Designing an antibody Fv against a DUF7674 family protein

Target, a DUF7674 family protein from Bacteroidota: MLKQKTHVDFYNELRGQFPKMESLDTWKVYDWSEDGNDIMFIMTELAQELARWVADGERDDVQTVMDIVELYFHEGNSTVTSFLYTDFLVTVMEAKKEDRDVIKSMMKPETVKHYSNLFNFYREA

Starting Fv (heavy chain H: and light chain L:, each numbered sequentially; unprefixed residues are the target's): VH: QVQLQQSGADLVRPGASVKLSCTASGFKISRFWMHWVKQRPEQGLEWIGRILRYTGITKYAPKFQDKATLTADTSSNTAYLQLSSLTSEDTAVYYCGRDRRMLSWGQGTTLTVSS VL: DIVMTQSQKLMSTSVGDRVSITCKASQIVLLFLAWYQQKPGQSPKPLIYLVSRRYTGVPDRFTGSGSGTDFTLTINNVQSDDLADYFCLQGLGRPVTFGAGTKLELK

Co-folded model of the target and the binder:
């Protein structure tokens, strides 16, 4: 039927909507010939950038990204959804509390479900 | 190509301190968790801790909290592990790595603590 | 701490065989399970991450499987170059913890 969205679709959508993402080290040198090689670091840099946008007061942009993350949890293939789970959400959990709490408040239902499941098992000292 | 180059083998006396280095090429360390691991033949691999220079956050395994200090210098793209009050139990090979999965490992630094 | 148990410390095998190395976690580790190969005098090298995903350049004769607390690294068609120590790692909890390793030898 309909093809699931890929990690490449996610990358292109975000850099199309947010050209400033291309200033990030991994985002500007992403190698499409290496399947999955840089995607974990793209997810990490995205979550770190959202925390910076929260601190800068760019809440509407953060909400837009979180809505795209929600879409990809619904429509993404196992590759993009796994890295959203293991690298993006974990990096959000590891952010400073004040920034993390704002990002959490912007999560939609499928993202909340994944975050809560991960939170139940994640241990941070 | 991503590479982590660690400082050379070191021989130190008990009670001293040592600072081991891990210099990255092919990526900038500031935005990535840099991890340190200790390996002894009979005790295996033990996680020491991690540092994210971007936020300044450092985390340690409980057994290393009073032994190890992690720092990083963005200008030299180098992460550091300082070990204090050295004893024979600190004799080991020490590895640095990028990310919790340690997908890029340094070559290791052999530390020998000998009286 | 999450304890990672590799019940076999040493396994003997022959070239061409299939070997299964197991790793058991003391609690659920979700997708945060990886496998490493280490040869004497070398740093560990990644084989498998996210339970079953091969790291780039790893031959497809290496496969990872499992869920919950029980995980397996399978080496099909063992080659002499596969003689090494094999470790599992969990990255969900802190501290990050490692299995004690399984040494694979020919004979």
């Amino acid at each position: 039927m309909l093809k699931q969205k890929t990690h490449v679709d996610f990358y292109n959508e975000l850099r199309g909507q947010f050209p400033k993402m291309e200033s990030l080290d991994t985002w500007k040198v992403y190698d499409w010939s290496e399947d999955g090689n840089d995607i974990m670091f793209i997810m990490t840099e995205l979550a770190q950038e959202l925390a910076r946008w929260v601190a800068d007061g760019e809440r509407d942009d953060v909400q837009t990204v979180m809505d795209i993350v929600e879409l990809y949890f619904h429509e993404g293939n196992s590759t993009v959804t796994s890295f959203l789970y293991t690298d993006f959400l974990v990096t959000v959990m590891e952010a400073k509390k004040e920034d993390r709490d704002v990002i959490k408040s912007m999560m939609k239902p499928e993202t909340v479900k994944h975050y809560s499941n991960l939170f139940n098992f994640y241990r941070e000292a | 190509q991503v590479q982590l180059q660690q400082s050379g083998a070191d021989l130190v006396r008990p009670g001293a301190s040592v600072k081991l280095s891990c210099t990255a090429s092919g990526f900038k360390i500031s935005r990535f968790w840099m991890h340190w691991v200790k390996q002894r033949p009979e005790q295996g691999l033990e996680w020491i801790g991690r540092i994210l220079r971007y936020t300044g956050i450092t985390k340690y395994a409980p057994k290393f909290q009073d032994k190890a200090t992690l720092t990083a210098d963005t200008s030299s793209n180098t992460a550091y592990l300082q070990l204090s009050s050295l004893t024979s139990e600190d004799t080991a090979v020490y590895y640095c790595g990028r990310d919790r999965r340690m997908l890029s490992w340094g070559q290791g630094t052999t530390l020998t603590v000998s009286s | 701490d999450i304890v990672m148990t590799q019940s076999q410390k040493l396994m003997s095998t022959s070239v061409g065989d299939r070997v299964s190395i197991t790793c058991k976690a003391s609690q659920i580790v979700l997708l945060f399970l990886a496998w490493y190969q280490q040869k004497p005098g070398q740093s560990p090298k990644p084989l498998i991450y996210l339970v079953s995903r091969r790291y780039t350049g790893v031959p497809d004769r290496f496969t990872g499987s499992g869920s919950g607390t029980d995980f397996t690294l399978t080496i099909n068609n063992v080659q002499s170059d596969d003689l090494a120590d094999y470790f599992c790692l969990q990255g969900l909890g802190r501290p990050v913890t490692f299995g004690a390793g399984t040494k694979l030898e020919l004979k």

Every structure here, and every gain, loss or tie, was computed rather than measured.

1. The first mutant combined H:R31F and H:R101S. H:Arg31 had formed a salt bridge with Glu49 and a backbone hydrogen bond to Gln48, while H:Arg101 had bonded to Thr86 and paired with Asp87. By the model, this mutant was far less likely to bind, and the starting design remained the parent. No reliable complex emerged. Removing two positive charges from beside acidic residues probably hurt, although their effects could not be separated.

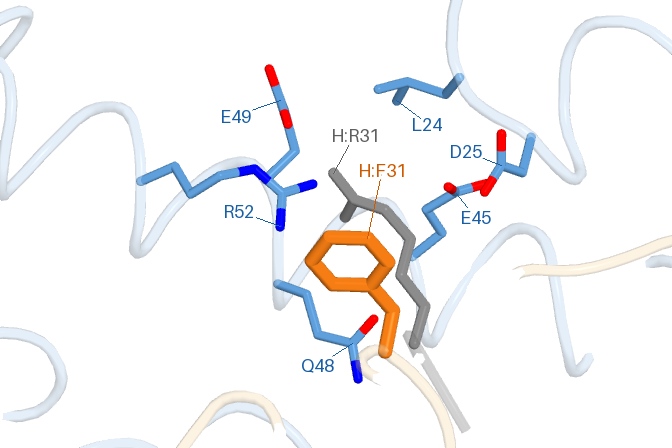
H:R31F near Glu45, Gln48 and Glu49, with the old side chain in gray, the new one in orange and target residues in blue. These views use one predicted model apiece and draw its polar contacts as dashes; a bond that most other predictions lack is treated as absent in the text.

2. H:L52I altered a residue that grazed Gln48, while L:L30R and L:F32L replaced CDR-L1 side chains lying against Tyr85 and Phe121, and against Thr86, Val90 and Leu118, respectively. Predicted binding became far less likely, so the parent stayed. The model found no convincing pose. A charge and a smaller side chain may both have suited this largely hydrophobic patch poorly.

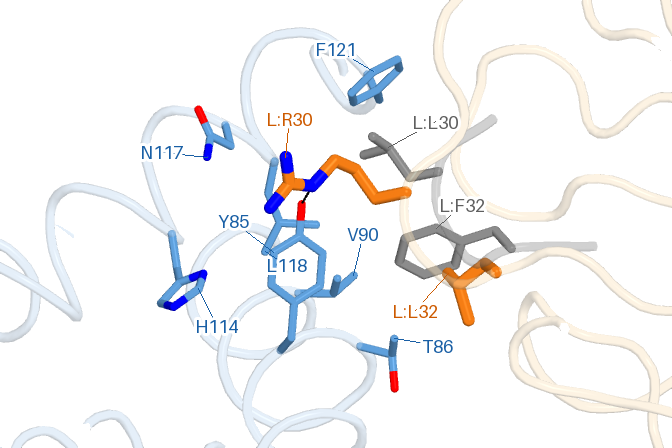
L:L30R and L:F32L with Tyr85, Thr86, Val90, Leu118 and Phe121.

3. Next came H:I57H, L:L31Q and L:R53S. H:Ile57 had only brushed Glu94, L:Leu31 had rested on Thr86, and L:Arg53 had touched and hydrogen-bonded to Thr79. The model rated the mutant far less likely to bind, and it was dropped. Its position on the target was uncertain, but the light-chain substitutions could have sacrificed both nonpolar contact and the reach needed for Thr79.

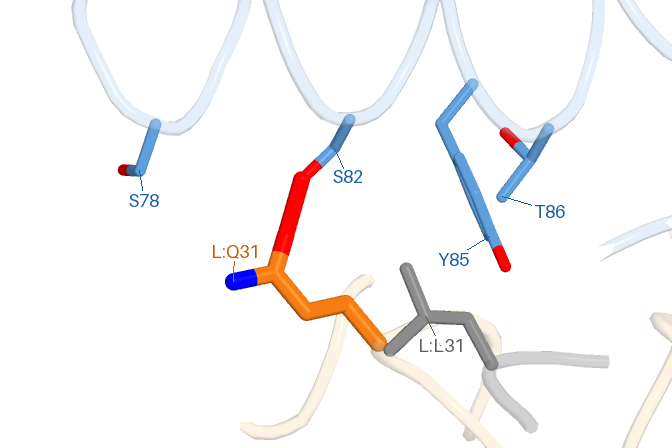
L:L31Q beside Ser82, Tyr85 and Thr86.

4. H:Y54W enlarged a CDR-H2 residue that barely reached Gln48 and Arg52, and H:L103D replaced a CDR-H3 leucine resting on Met40. This mutant was far more likely to bind, by the model, and became the parent. H:Trp54 lay against Gln48, Thr91, Glu94 and Ala95. Nearby, H:Leu52 settled onto Glu94, and H:Thr55 touched Ala95 and bonded to the Glu94 backbone, although H:Lys59 lost its bond to Ala125. Since H:Asp103 merely grazed Phe41, the broad indole ring seating CDR-H2 was the likelier explanation, but neither substitution was tested alone.

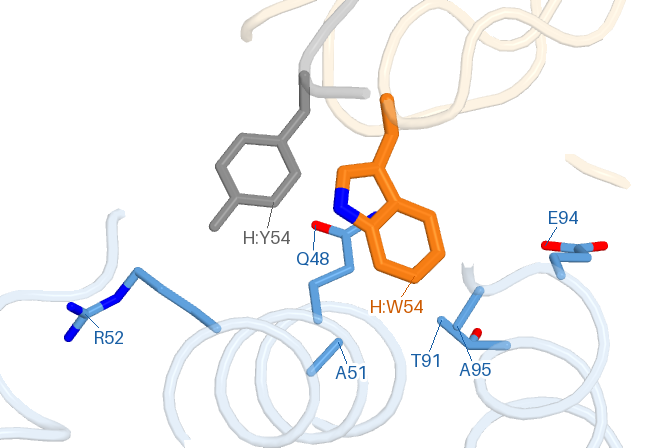
H:Y54W among Gln48, Thr91, Glu94 and Ala95.

5. H:R50L removed a salt bridge to Glu124, and L:G93D changed a CDR-L3 glycine with no lasting target contact. The modelled chance of binding fell sharply, and neither was kept. No dependable pose was found. Both substitutions made the binder more negative, plausibly a drawback near Glu124, and losing glycine may also have strained the loop.

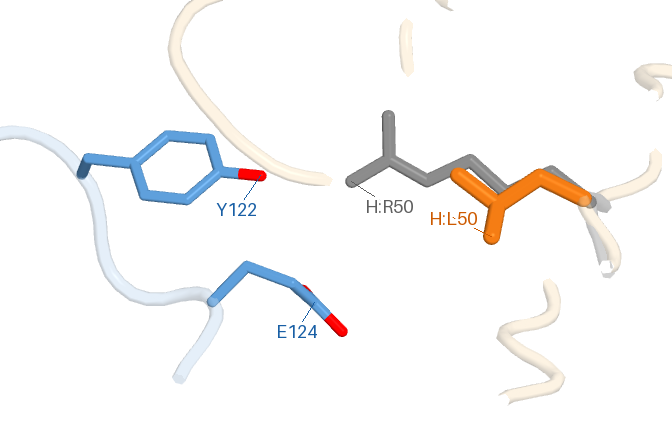
H:R50L overlaid on the parent's pose, with Tyr122 and Glu124.

6. H:L52Y replaced the leucine on Glu94, while L:L30W and L:F32I changed the residues covering Tyr85, Phe121, Thr86, Val90 and Leu118. The model judged this mutant less likely to bind, and the parent stood. H:Tyr52 still met Glu94, but H:Thr55 lost its hydrogen bond there. L:Trp30 kept only Phe121 and L:Ile32 only Thr86, suggesting that shape mattered on this patch as well as hydrophobicity.

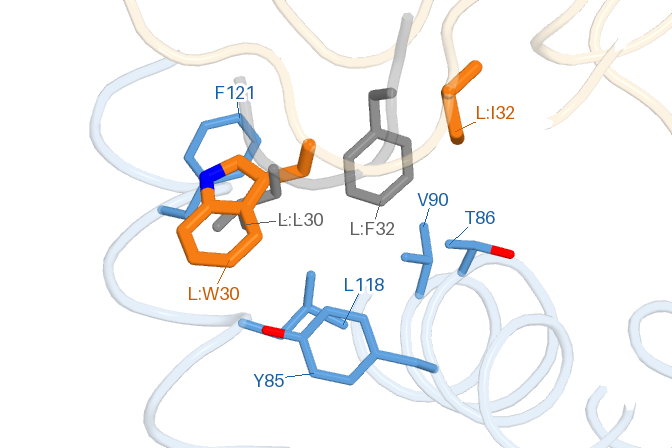
L:L30W and L:F32I with Tyr85, Thr86, Val90, Leu118 and Phe121.

7. H:I57Y and H:K59R changed CDR-H2 residues that had skimmed Glu94 and leaned on Glu124, respectively. By the model, the mutant was about as likely to bind as the parent, which was retained. H:Tyr57 pressed against Glu94 and bonded to the Ala95 backbone, but H:Arg59 hardly reached Glu124, and H:Lys28 left Asp25. The gains and losses may have cancelled.

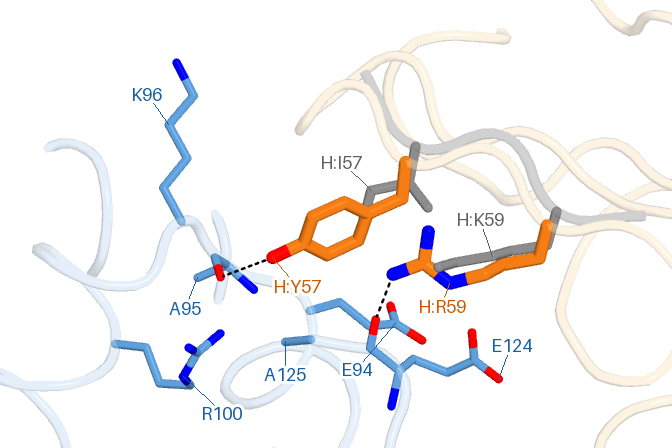
H:I57Y and H:K59R with Glu94, Ala95, Lys96 and Glu124.

8. H:R31K exchanged an arginine that now touched Glu45 and bonded to Gln48. H:D99G removed an aspartate that lay on Phe41, close to the like-charged Asp87. The predicted likelihood of binding hardly moved, and the parent was unchanged. H:Lys31 kept the backbone bond to Gln48 and formed salt bridges with Asp25 and Glu45, so either basic residue seemed acceptable. H:Gly99 made no steady contact, perhaps trading packing for relief from repulsion.

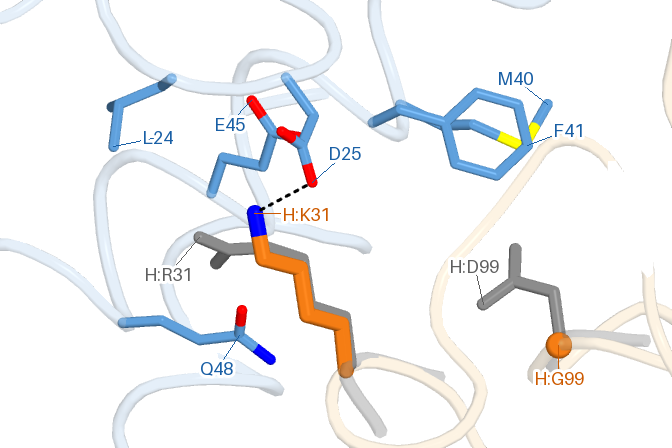
H:R31K and H:D99G with Asp25, Phe41, Glu45 and Gln48.

9. H:R100N replaced a CDR-H3 arginine that paired with both Asp87 and Glu94, bonded to Thr91 and lay across Val90. L:L30Y replaced the leucine on Tyr85 and Phe121. This mutant was less likely to bind in the model and was set aside. H:Asn100 only skimmed Val90, Glu94 and Tyr122, presumably being too short and lacking the charge to bridge the acids. L:Tyr30, like tryptophan before it, missed Tyr85.

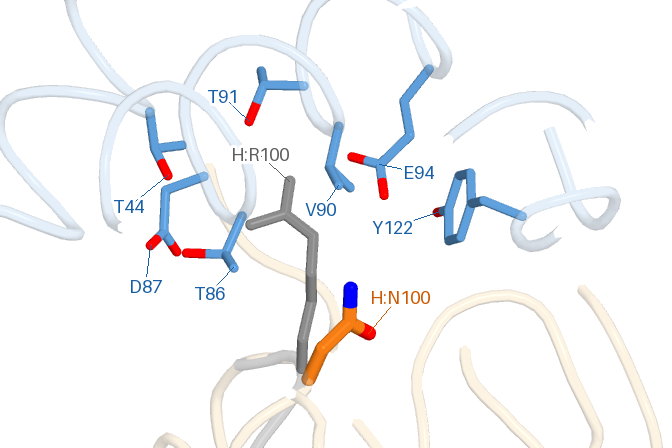
H:R100N among Asp87, Val90, Thr91 and Glu94.

10. H:L52I, L:L30M and L:F32L revisited the leucine on Glu94 and the CDR-L1 pair on the hydrophobic patch. The model made binding less likely, so none was adopted. L:Met30 preserved contact with Tyr85 and Phe121, but L:Leu32 lost Val90 and Leu118, as isoleucine had. H:Ile52 slipped off Glu94, and the H:Thr55 hydrogen bond vanished. Shorter reach at L:32 and altered branching at H:52 were both plausible causes.

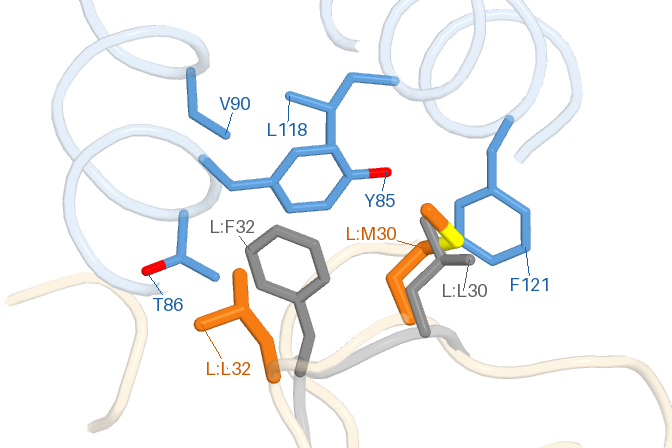
L:L30M and L:F32L with Tyr85, Thr86, Val90, Leu118 and Phe121.

11. This mutant carried H:F32Y, H:R101H and L:Y55F. H:Phe32 had rested on Phe41 and Thr44, H:Arg101 had touched Met40 and paired with Asp87, and L:Tyr55 had lain against Asn37. It was more likely to bind, by the model, and all three substitutions entered the parent. H:Tyr32 kept the same partners, and L:Phe55 only brushed Asn37. H:His101 fitted against Met40 and Asp87 and hydrogen-bonded to the latter. A compact donor with more bulk than serine may have suited this spot, though the contacts did not clearly explain the gain.

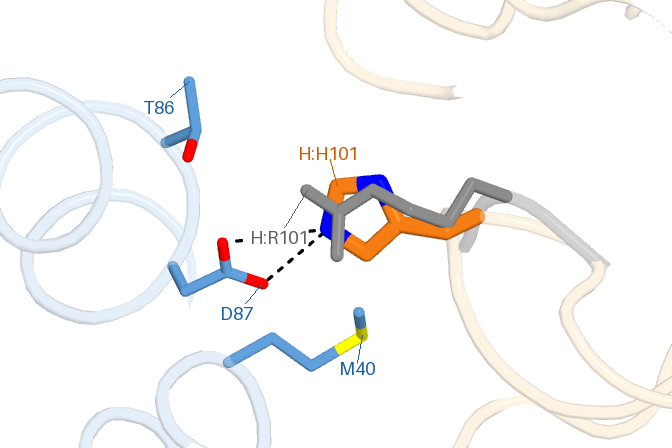
H:R101H beside Met40, Thr86 and Asp87.

12. H:R100G removed the side chain bridging Asp87 and Glu94, and L:F55L changed the ring that brushed Asn37. The model found the mutant far less likely to bind, leaving the parent in place. No credible complex formed. As with asparagine at H:100, the missing charge and reach were the main suspects, perhaps compounded by a floppier loop.

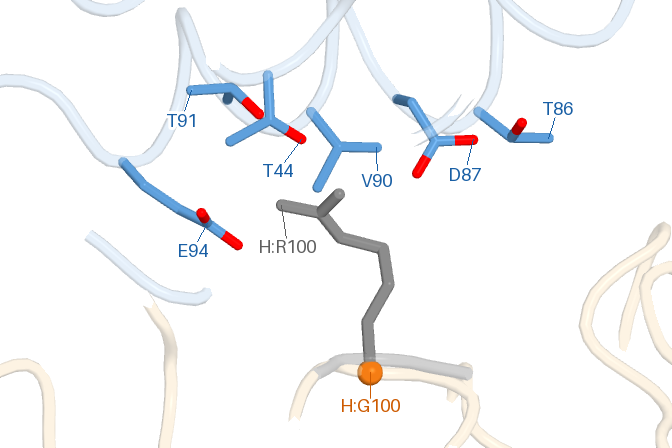
H:R100G overlaid on the parent's pose, with Asp87, Val90, Thr91 and Glu94.

13. H:L52G and L:L92M replaced leucines that sat on Glu94 and on Phe121 and Tyr122, respectively. Binding was predicted to be far less likely, and both were discarded. The model could not place the mutant with confidence. Glycine may have left CDR-H2 unsupported, consistent with the setbacks whenever H:Leu52 was replaced, but methionine could also have contributed.

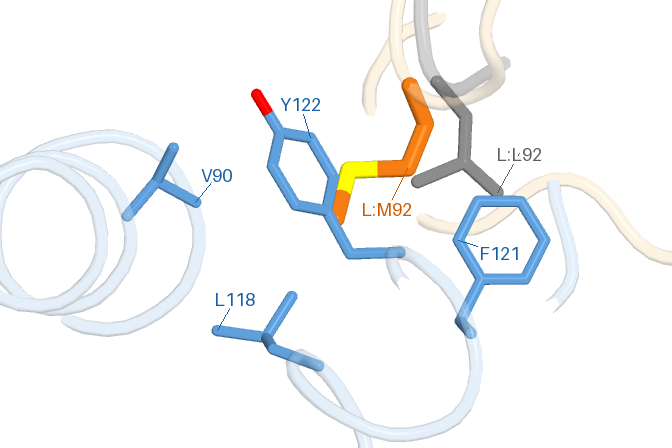
L:L92M with Val90, Leu118, Phe121 and Tyr122.

14. H:T55K, H:R100L and L:F55N came together. H:Thr55 had bonded to the Glu94 backbone and touched Ala95 and Lys96, H:Arg100 had spanned Asp87 and Glu94, and L:Phe55 had grazed Asn37. By the model, this mutant was much less likely to bind than the parent, which stayed. No trustworthy pose resulted. Leucine could not form the arginine's salt bridges, and the new lysine may have repelled Lys96.

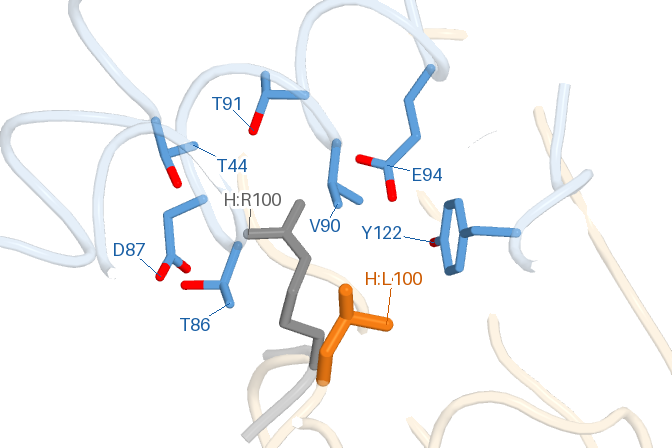
H:R100L overlaid on the parent's pose, with Asp87, Val90, Thr91 and Glu94.

15. H:G56D changed a glycine without steady target contact, and H:D99N neutralized the aspartate on Phe41 near Asp87. The model rated this mutant more likely to bind, and both substitutions were kept. H:Asp56 made no lasting contact and H:Asn99 only skimmed Met40 and Phe41, while L:Tyr49 gained a hydrogen bond to Asn37. Reduced repulsion may have helped, but the earlier mutant with glycine at H:99 had only tied, so charge alone was an incomplete explanation.

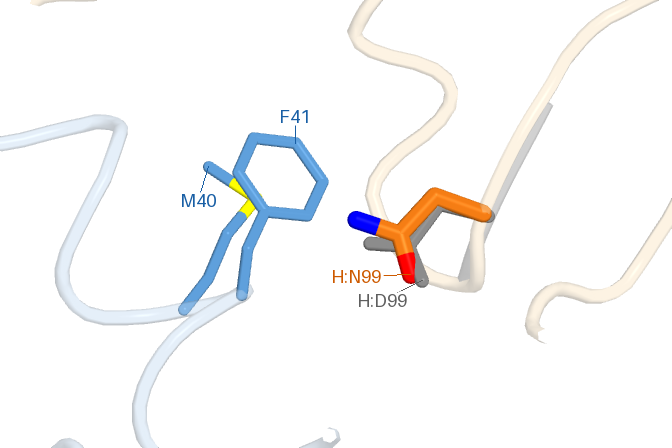
H:D99N beside Met40 and Phe41.

Mutant 15 was the best design overall, far more likely to bind than the start, by the model. It carried H:F32Y, H:Y54W, H:G56D, H:D99N, H:R101H, H:L103D and L:Y55F.

Final Fv: VH: QVQLQQSGADLVRPGASVKLSCTASGFKISRYWMHWVKQRPEQGLEWIGRILRWTDITKYAPKFQDKATLTADTSSNTAYLQLSSLTSEDTAVYYCGRNRHMDSWGQGTTLTVSS VL: DIVMTQSQKLMSTSVGDRVSITCKASQIVLLFLAWYQQKPGQSPKPLIYLVSRRFTGVPDRFTGSGSGTDFTLTINNVQSDDLADYFCLQGLGRPVTFGAGTKLELK

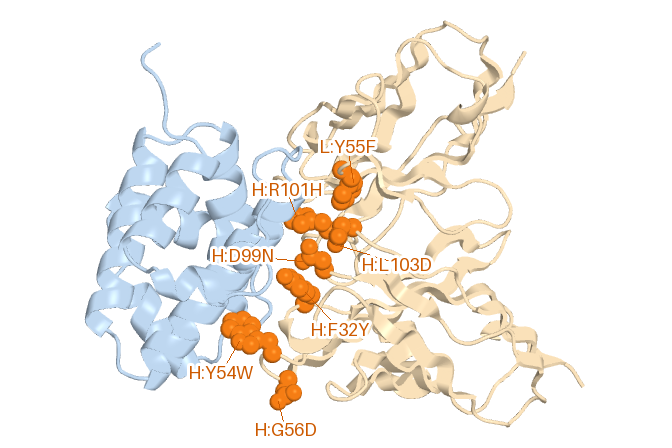
The final complex, with the target in pale blue, the binder in pale orange and side chains that differ from the start as orange spheres.

Although substitutions were never tested singly, the predictions favored a consistent interface. The target's acids were best met by arginine at H:100, spanning Asp87 and Glu94, a basic residue at H:31 near Asp25 and Glu45, and histidine at H:101 bonding to Asp87. Around Glu94 and Ala95, the model preferred a large aromatic at H:54, supported by H:Trp33, H:Leu52 and H:Thr55. An aromatic at H:32 covered Phe41, while L:Leu30, L:Leu31, L:Phe32 and L:Leu92 supplied nonpolar surface for the patch running from Thr86 to Tyr122.

The predictions argued against replacing H:Arg100, H:Arg50 or H:Leu52, shrinking L:Phe32, and putting charged or bulky aromatic side chains at L:30. They also leaned, less firmly, toward a neutral amide over an acid at H:99, near Asp87.